Engineer: The target is a universal stress protein from Rhodospirillales, possibly just one domain of it: MFKTIVVPTDGSVHSKKAIDLAADIADKYDARLIIVHVLMRHASESELEAVCKEIKMPESLAKKFEEMREAFVEMATASPEPGPLFISVPDEILIEVGNLILENARLRAESNGAKDITTQILDGAPAEKIIAIAEKENANLIVMGSRGLGNLAGLLMGSVSHKVSHLSSCTCVTVK

The starting design is a 64-residue minibinder: NPSEELGFEITLKKEAKLTEKDLDELMDIIMPFASDEDEIEEIRELYRKVRAEYEENQEELQAQ

The two are predicted to dock like this:
């Protein structure tokens, strides 16, 4: 009997499929759905912006992405040495993106019949945080995508889903 | 997209509190996500694998 379902999401196509499946299960069993997002500290500003463009992005957030692009261009043109340039995404923006992803996921889960939905932002190593929240909430099931944002082979989310399915005491369904 | 992998993978845990009926219902929920006959057969094969693993886990729990 599924009572509590944890669904990690990064806004990717595979995580959206996972939301749909988890919401269908939650509807069938009247289960609680916990949608989690681990802050994407390793994502580039362009990857974050791409996710937000598929969701209706607030003008304030669009302006922040524009300002980051302008800062990057200014740094690149002022740099005397060749090499990779980094602009760190501020925590405020990571949280805004995460909240946007979670709100979109909530609406998607509701449209699929889920009724008891909690959303939560997590910060840290994705597999560890997903396993920890599943244990804390006494989850019966973890539903997650096999691939994540911004990779052809599902490199980042692939290793996360592998670790979670291997190390968690909870049954896992991985959507490919 | 060309994928040789199944659209789903299920990892059961020995201590999971799932019944045989829960597994059947999970497969029924998953089946509508199949887009063609090849994917339907892959889900049927997935069910057979998951069912075998469930039975093996039940035997191990009873042996301990």
């Amino acid at each position: 009997m599924f009572k509590t379902i944890v669904v990690p999401t990064d806004g990717s196509v595979h995580s959206k499929k996972a939301i749909d499946l988890a919401a269908d299960i939650a509807d069938k069993y009247d289960a609680r759905l916990i949608i989690v997002h681990v802050l994407m500290r390793h994502a580039s500003e362009s990857e974050l912006e791409a996710v937000c463009k598929e969701i209706k992005m607030p003008e304030s957030l669009a302006k922040k992405f524009e300002e980051m692009r302008e800062a990057f261009v200014e740094m690149a043109t002022a740099s005397p040495e060749p090499g990779p340039l980094f602009i760190s995404v501020p925590d405020e923006i990571l949280i805004e993106v995460g909240n946007l992803i979670l709100e979109n996921a909530r609406l998607r889960a509701e449209s699929n019949g889920a009724k008891d939905i909690t959303t939560q932002i997590l910060d840290g190593a994705p597999a560890e945080k997903i396993i920890a929240i599943a244990e804390k909430e006494n989850a019966n099931l973890i539903v997650m995508g096999s691939r994540g944002l911004g990779n052809l082979a599902g490199l980042l989310m692939g290793s996360v889903s592998h670790k979670v399915s291997h190390l968690s005491s909870c049954t896992c369904v991985t959507v490919k | 997209n060309p994928s040789e992998e199944l659209g789903f993978e299920i990892t059961l845990k020995k201590e999971a509190k799932l019944t045989e009926k829960d597994l059947d219902e999970l497969m029924d929920i998953i089946m509508p996500f199949a887009s063609d006959e090849d994917e339907i057969e892959e889900i049927r094969e997935l069910y057979r694998k998951v069912r075998a693993e469930y039975e093996e886990n039940q035997e191990e729990l009873q042996a301990q």

How does it sit?

Analyst: Binder residues G7, E9 and T11 form backbone hydrogen bonds with target K176, T174 and C172, pairing with a target strand. In the following loop, binder L18 rests on target F2 and T171. The binder's first helix then lays L26, I29, I30 and F33 against the target helix bearing L21 and I25. Every structure and outcome here, including each judgment of better or worse, is computed rather than measured.

Engineer: What happens with E5D+I10M+A16I?

Analyst: Predicted affinity falls. Binder I10, in the strand, originally packs against target V173, while loop residues E5 and A16 only graze target K176 and T171. Methionine may suit the strand less well than isoleucine, but the variant has no reliable pose, and no mutation can be singled out. The starting design remains the incumbent, the best so far.

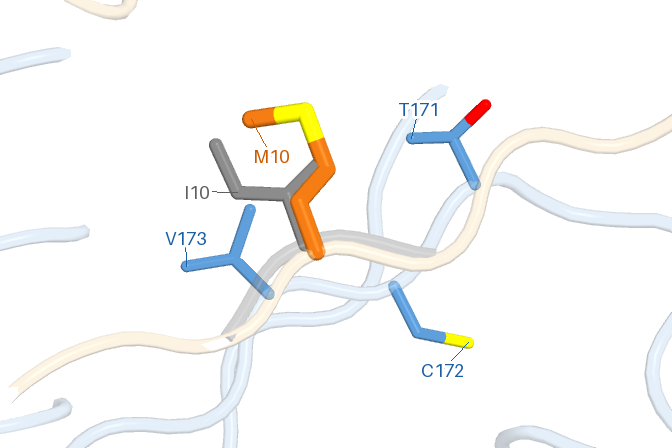
I10M beside target T171, C172 and V173, with the old side chain gray, the new one orange and target residues blue. Here and below, any dashes link polar atoms that lie close in one sampled model; the text counts only contacts that most of the models share.

Engineer: How about D22L+E25Q, in the first helix?

Analyst: The pair is computed to be unfavorable and is dropped. Binder D22 and E25 both hydrogen-bond to target Y29, and D22 also bonds to the backbone of target M1. The variant's placement is uncertain, but leucine's side chain cannot make such bonds, and glutamine removes a negative charge near target K28.

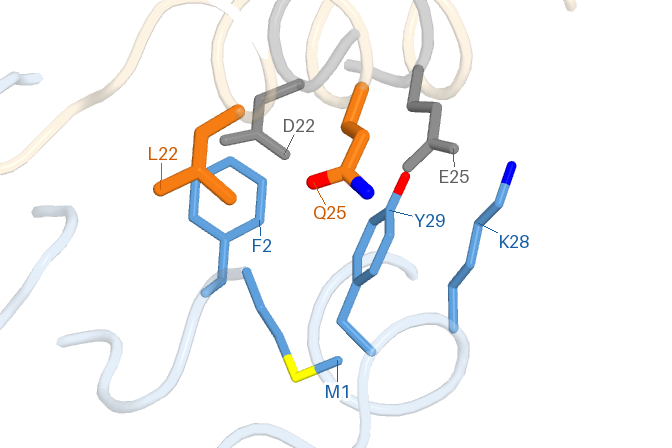
D22L and E25Q with target M1, F2, K28 and Y29.

Engineer: And F8L+E9K+L12K?

Analyst: These are predicted to destabilize the complex, so the incumbent stays. Binder F8 lies on target L21 and V175, E9 pairs with target T174, and L12 brushes target T171. No dependable pose emerges. Losing the aromatic ring or bringing positive charge toward target K176 could each contribute.

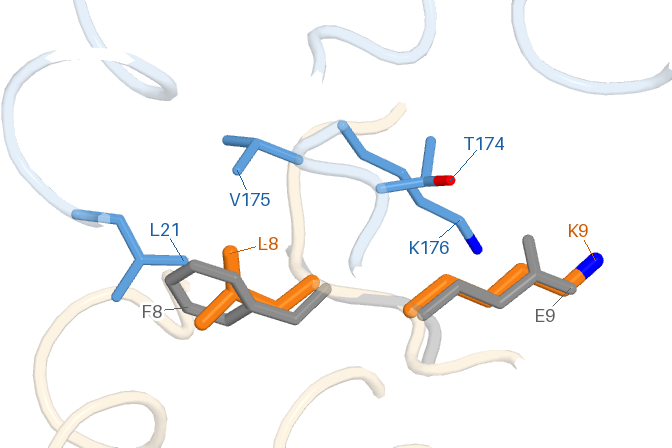
E9K and F8L with target L21, T174, V175 and K176.

Engineer: What does S3E+K13P+F33R do?

Analyst: Predicted affinity rises, making this the incumbent. In the loop, binder K13's hydrogen bonds to the backbone of target S165, H166 and S168 give way to proline packing on target S169, C170 and T171. Binder L12 settles onto T171 too, perhaps because proline stiffens the loop. Binder R33 keeps phenylalanine's contact with target L21, adding a salt bridge to target D24 and a hydrogen bond to target D20's backbone. Binder E3 just reaches target K176. The credit cannot be divided.

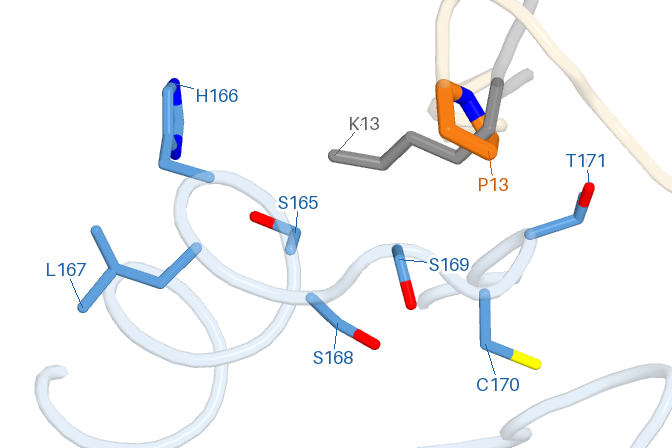
K13P beside the target stretch from S165 to T171.

Engineer: How does E3W+G7W+E9V fare?

Analyst: It is predicted to be harmful and is not kept. In the incumbent, binder E3 grazes target K176, while G7 and E9 make backbone bonds to target K176 and T174. Tryptophan might crowd that pairing, and acidic side chains near the lysine disappear, but without a trustworthy pose these are guesses.

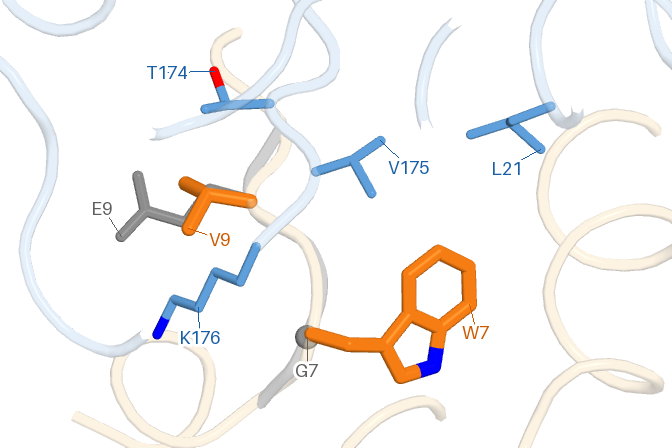
E9V and G7W with target L21, T174, V175 and K176.

Engineer: What about F8Y+E25D?

Analyst: This variant is computed to be favorable and takes over. Binder Y8 covers target L21 and V175 just as phenylalanine does, and the shorter D25 keeps the hydrogen bond and packing with target Y29. Both mutations preserve the basic chemistry, and the unchanged contacts don't explain the gain.

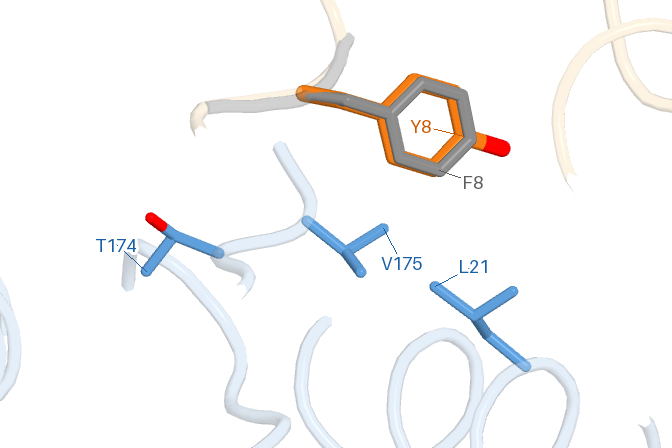
F8Y with target L21, T174 and V175.

Engineer: And K14F+I30M+M31I?

Analyst: Together they are predicted to stabilize the complex, and all carry forward. At binder position 30, isoleucine packs on target L21, whereas the longer, flexible methionine also reaches target V173. Binder L26 gains target F2, although I10 loosens from V173 and R33 loses its bond to target D20. Binder positions 14 and 31 make no lasting target contact before or after. Methionine's reach is a plausible cause, though it isn't isolated.

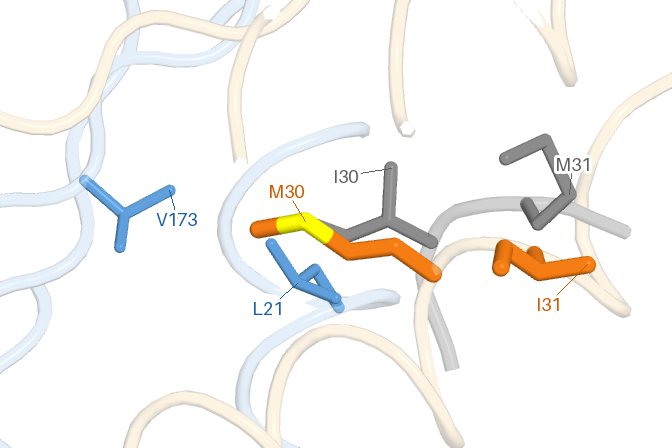
I30M and M31I with target L21 and V173.

Engineer: What comes of E9D+L18M?

Analyst: The pair is predicted to be harmless but no real improvement, so the incumbent stands. Binder D9 keeps the backbone bond to target T174 but lacks glutamate's packing and salt bridge with target K176. Binder M18 holds target F2 and T171 while losing leucine's contact with target N140. The lost contacts may therefore be dispensable.

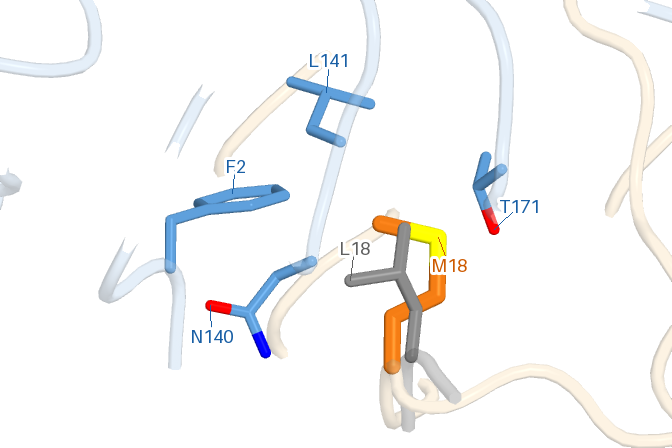
L18M with target F2, N140, L141 and T171.

Engineer: How about E9S+I10N, in the strand?

Analyst: Predicted affinity falls sharply, and the variant is discarded. In the incumbent, binder E9 bonds to target T174 and K176, while I10 lightly touches target T171, C172 and V173. The variant cannot be placed with confidence. Asparagine is polar and a poor strand former, so it may undermine the pairing, though serine's lack of charge could also matter.

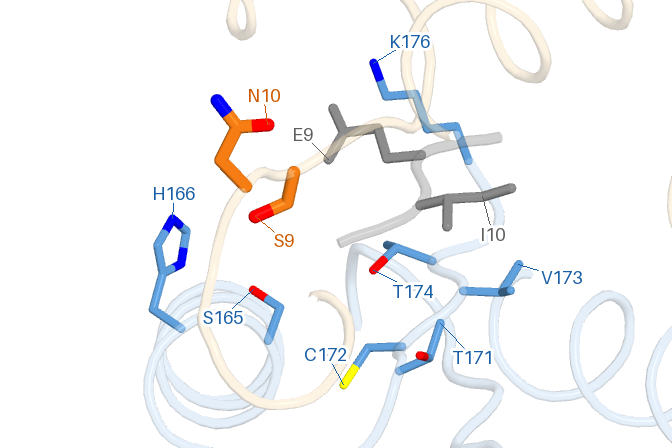
E9S and I10N overlaid on the incumbent's pose, with target T171 to T174 and K176.

Engineer: What does I10L+L12V give?

Analyst: It is computed to be strongly unfavorable, leaving the incumbent in place. Binder L10 keeps isoleucine's light contacts, but the shorter V12 only skims target T171, where leucine packs. Binder P13 also loses T171, Y8 loses target L21, and G7 loses its backbone bond to target K176. New contacts elsewhere, such as binder L6 with target S146, apparently don't compensate.

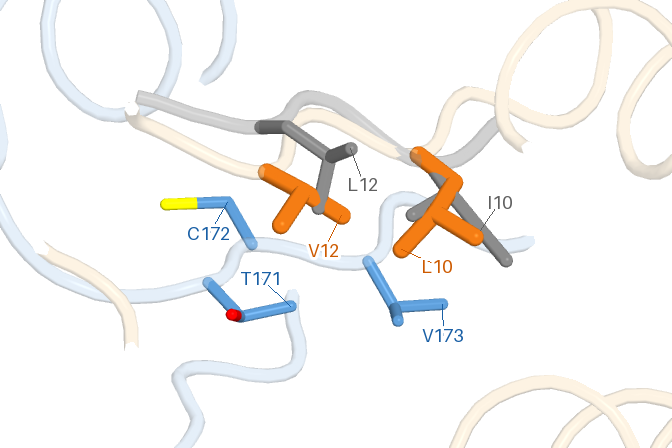
I10L and L12V with target T171, C172 and V173.

Engineer: And L6T+L12A+D22F?

Analyst: This set is predicted to be very harmful and is rejected. Binder L6 only grazes target K17 and K176, but L12 packs on target T171, and D22 nestles against target M1 and F2, bonding to M1's backbone. No credible pose results. Alanine offers little packing surface and phenylalanine cannot make that bond, so either could be responsible.

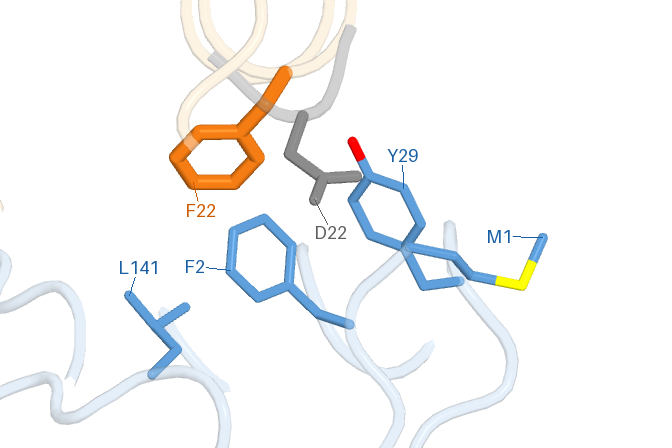
D22F with target M1, F2, Y29 and L141.

Engineer: What about L12I alone?

Analyst: Predicted affinity falls steeply, so leucine stays. Binder I12 makes no steady target contact, where leucine sits on target T171. Binder P13 also comes off T171, and D22 stops packing on target M1. The two side chains are isomers, so shape seems decisive: branching next to the backbone may displace the loop. That fits the valine variant too, while alanine and lysine would lack leucine's hydrophobic tip.

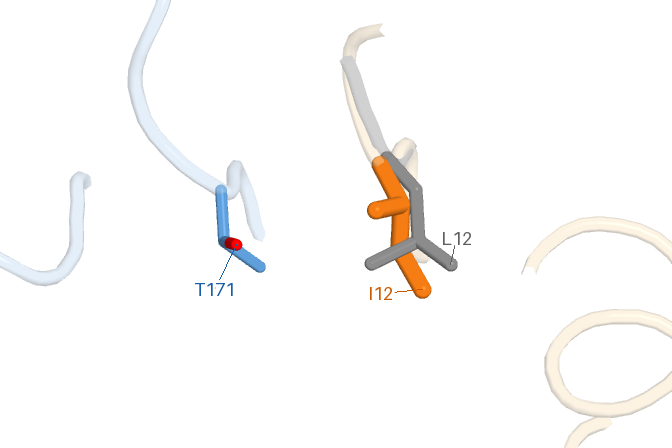
L12I beside target T171.

Engineer: How does E15P+M30Q+R33W do?

Analyst: It is predicted to destabilize the complex severely and is set aside. Binder Q30 retains target L21 but loses methionine's hold on target V173. Binder W33 packs on target D20 and D24, swapping arginine's salt bridge to D24 for a hydrogen bond and leaving L21. Binder P15 loses glutamate's faint touch on target S169, and L12 slips off target T171. Poorer hydrophobic coverage is a reasonable inference, with no single culprit.

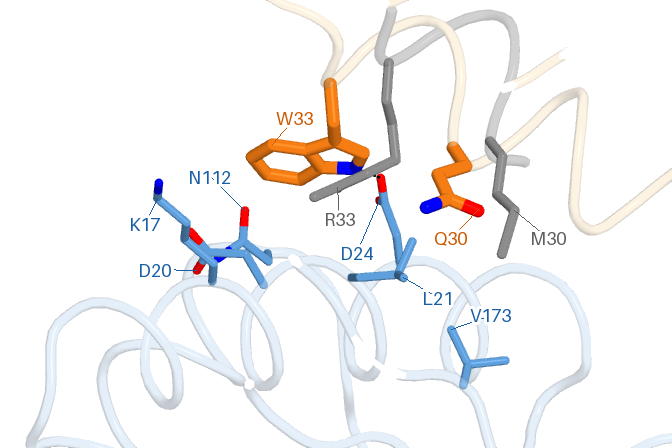
R33W and M30Q with target D20, L21, D24 and V173.

Engineer: And R33H by itself?

Analyst: It is predicted to be helpful and becomes the incumbent. Histidine keeps arginine's packing on target D20 and L21, and hydrogen-bonds to target D24 in place of the salt bridge. Binder L26 shifts from target F2 to V173, I29 gains target D24, and Y8 moves from target L21 to K176, while G7 loses its backbone bond to K176. A compact polar ring may let the helix seat better, and the salt bridge appears unnecessary.

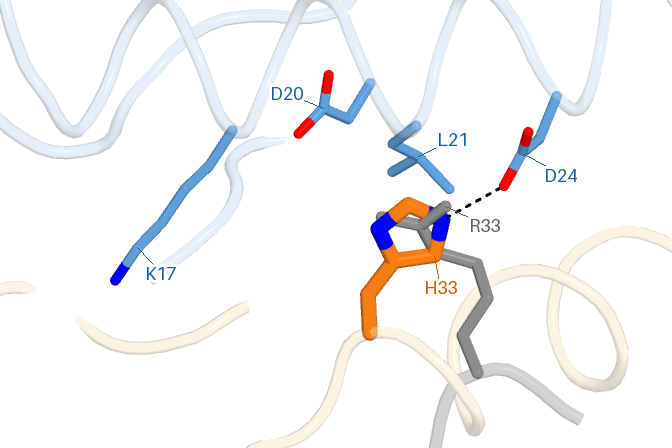
R33H with target K17, D20, L21 and D24.

Engineer: What happens with Y8E?

Analyst: It is computed to be highly unfavorable, so tyrosine is retained. Binder Y8 lies against target V175 and K176, and the glutamate variant has no well-defined pose. Although an acid might attract the lysine, this spot appears to need a broad ring over the valine, which also fits the earlier variant containing F8L.

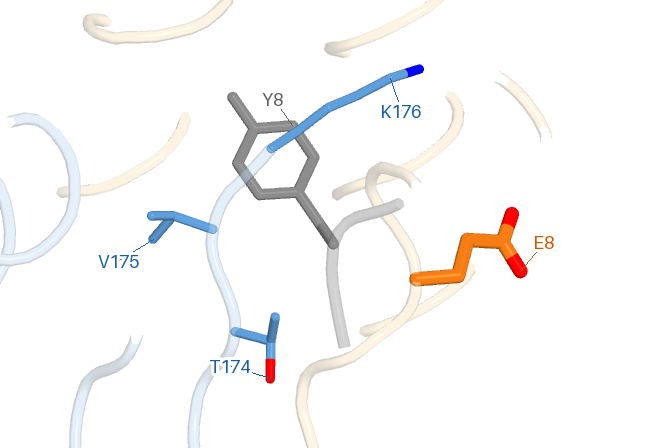
Y8E overlaid on the incumbent's pose, with target T174, V175 and K176.

Engineer: How about G7S+K17D?

Analyst: Predicted affinity rises, and both mutations are kept. Binder K17 only brushes target M1, whereas D17 forms a backbone-to-backbone hydrogen bond with it. Binder S7 adds target V175 to glycine's light contacts, and D22 loses its packing on target F2. Aspartate may favor a loop shape that presents its backbone to M1, but the mutations aren't tested separately.

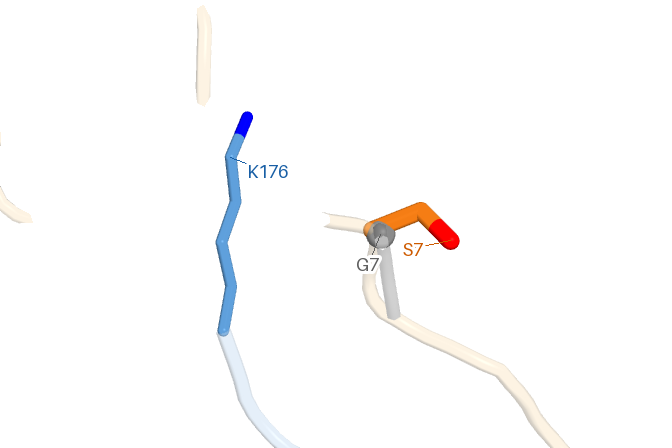
G7S beside target K176.

Engineer: Which design comes out best overall?

Analyst: That last variant, which carries S3E+G7S+F8Y+K13P+K14F+K17D+E25D+I30M+M31I+F33H relative to the start. Its interface is confidently modelled, and its predicted binding is far better than the starting design's.

Its sequence is: NPEEELSYEITLPFEADLTEKDLDDLMDIMIPHASDEDEIEEIRELYRKVRAEYEENQEELQAQ

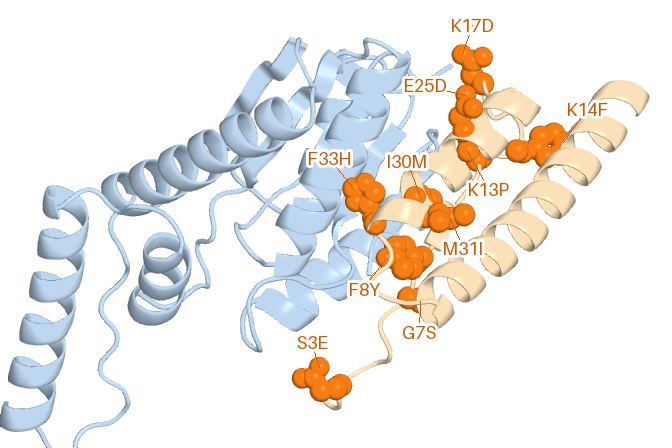
The final complex, with the target pale blue, the binder pale orange and side chains that differ from the start as orange spheres.

Engineer: So what does this target want from a binder?

Analyst: The predictions favor a strand pairing through binder positions 9 and 11 with target T174 and C172, flanked by an aromatic ring at 8 over target V175 and leucine at 12 near target T171. In the binder's helix, they favor a compact polar ring at 33 beside target D20, L21 and D24. The choices at 8, 12 and 33 have support from single mutations.

Less firmly, they favor isoleucine at binder position 10, proline at 13 against target S169 to T171, and aspartate at 17 by target M1. Acids at binder 22 and 25 suit target Y29, while hydrophobic residues at 18, 26, 29 and 30 cover target F2, L21, I25 and V173, with methionine at 30 spanning L21 and V173.

The clearest things to avoid in the binder are glutamate at 8 and isoleucine at 12, where even a conservative swap is predicted to be costly. Combined mutations also argue against small residues at 12, asparagine at 10, hydrophobic residues at 22, glutamine at 30 and tryptophan at 7 or 33.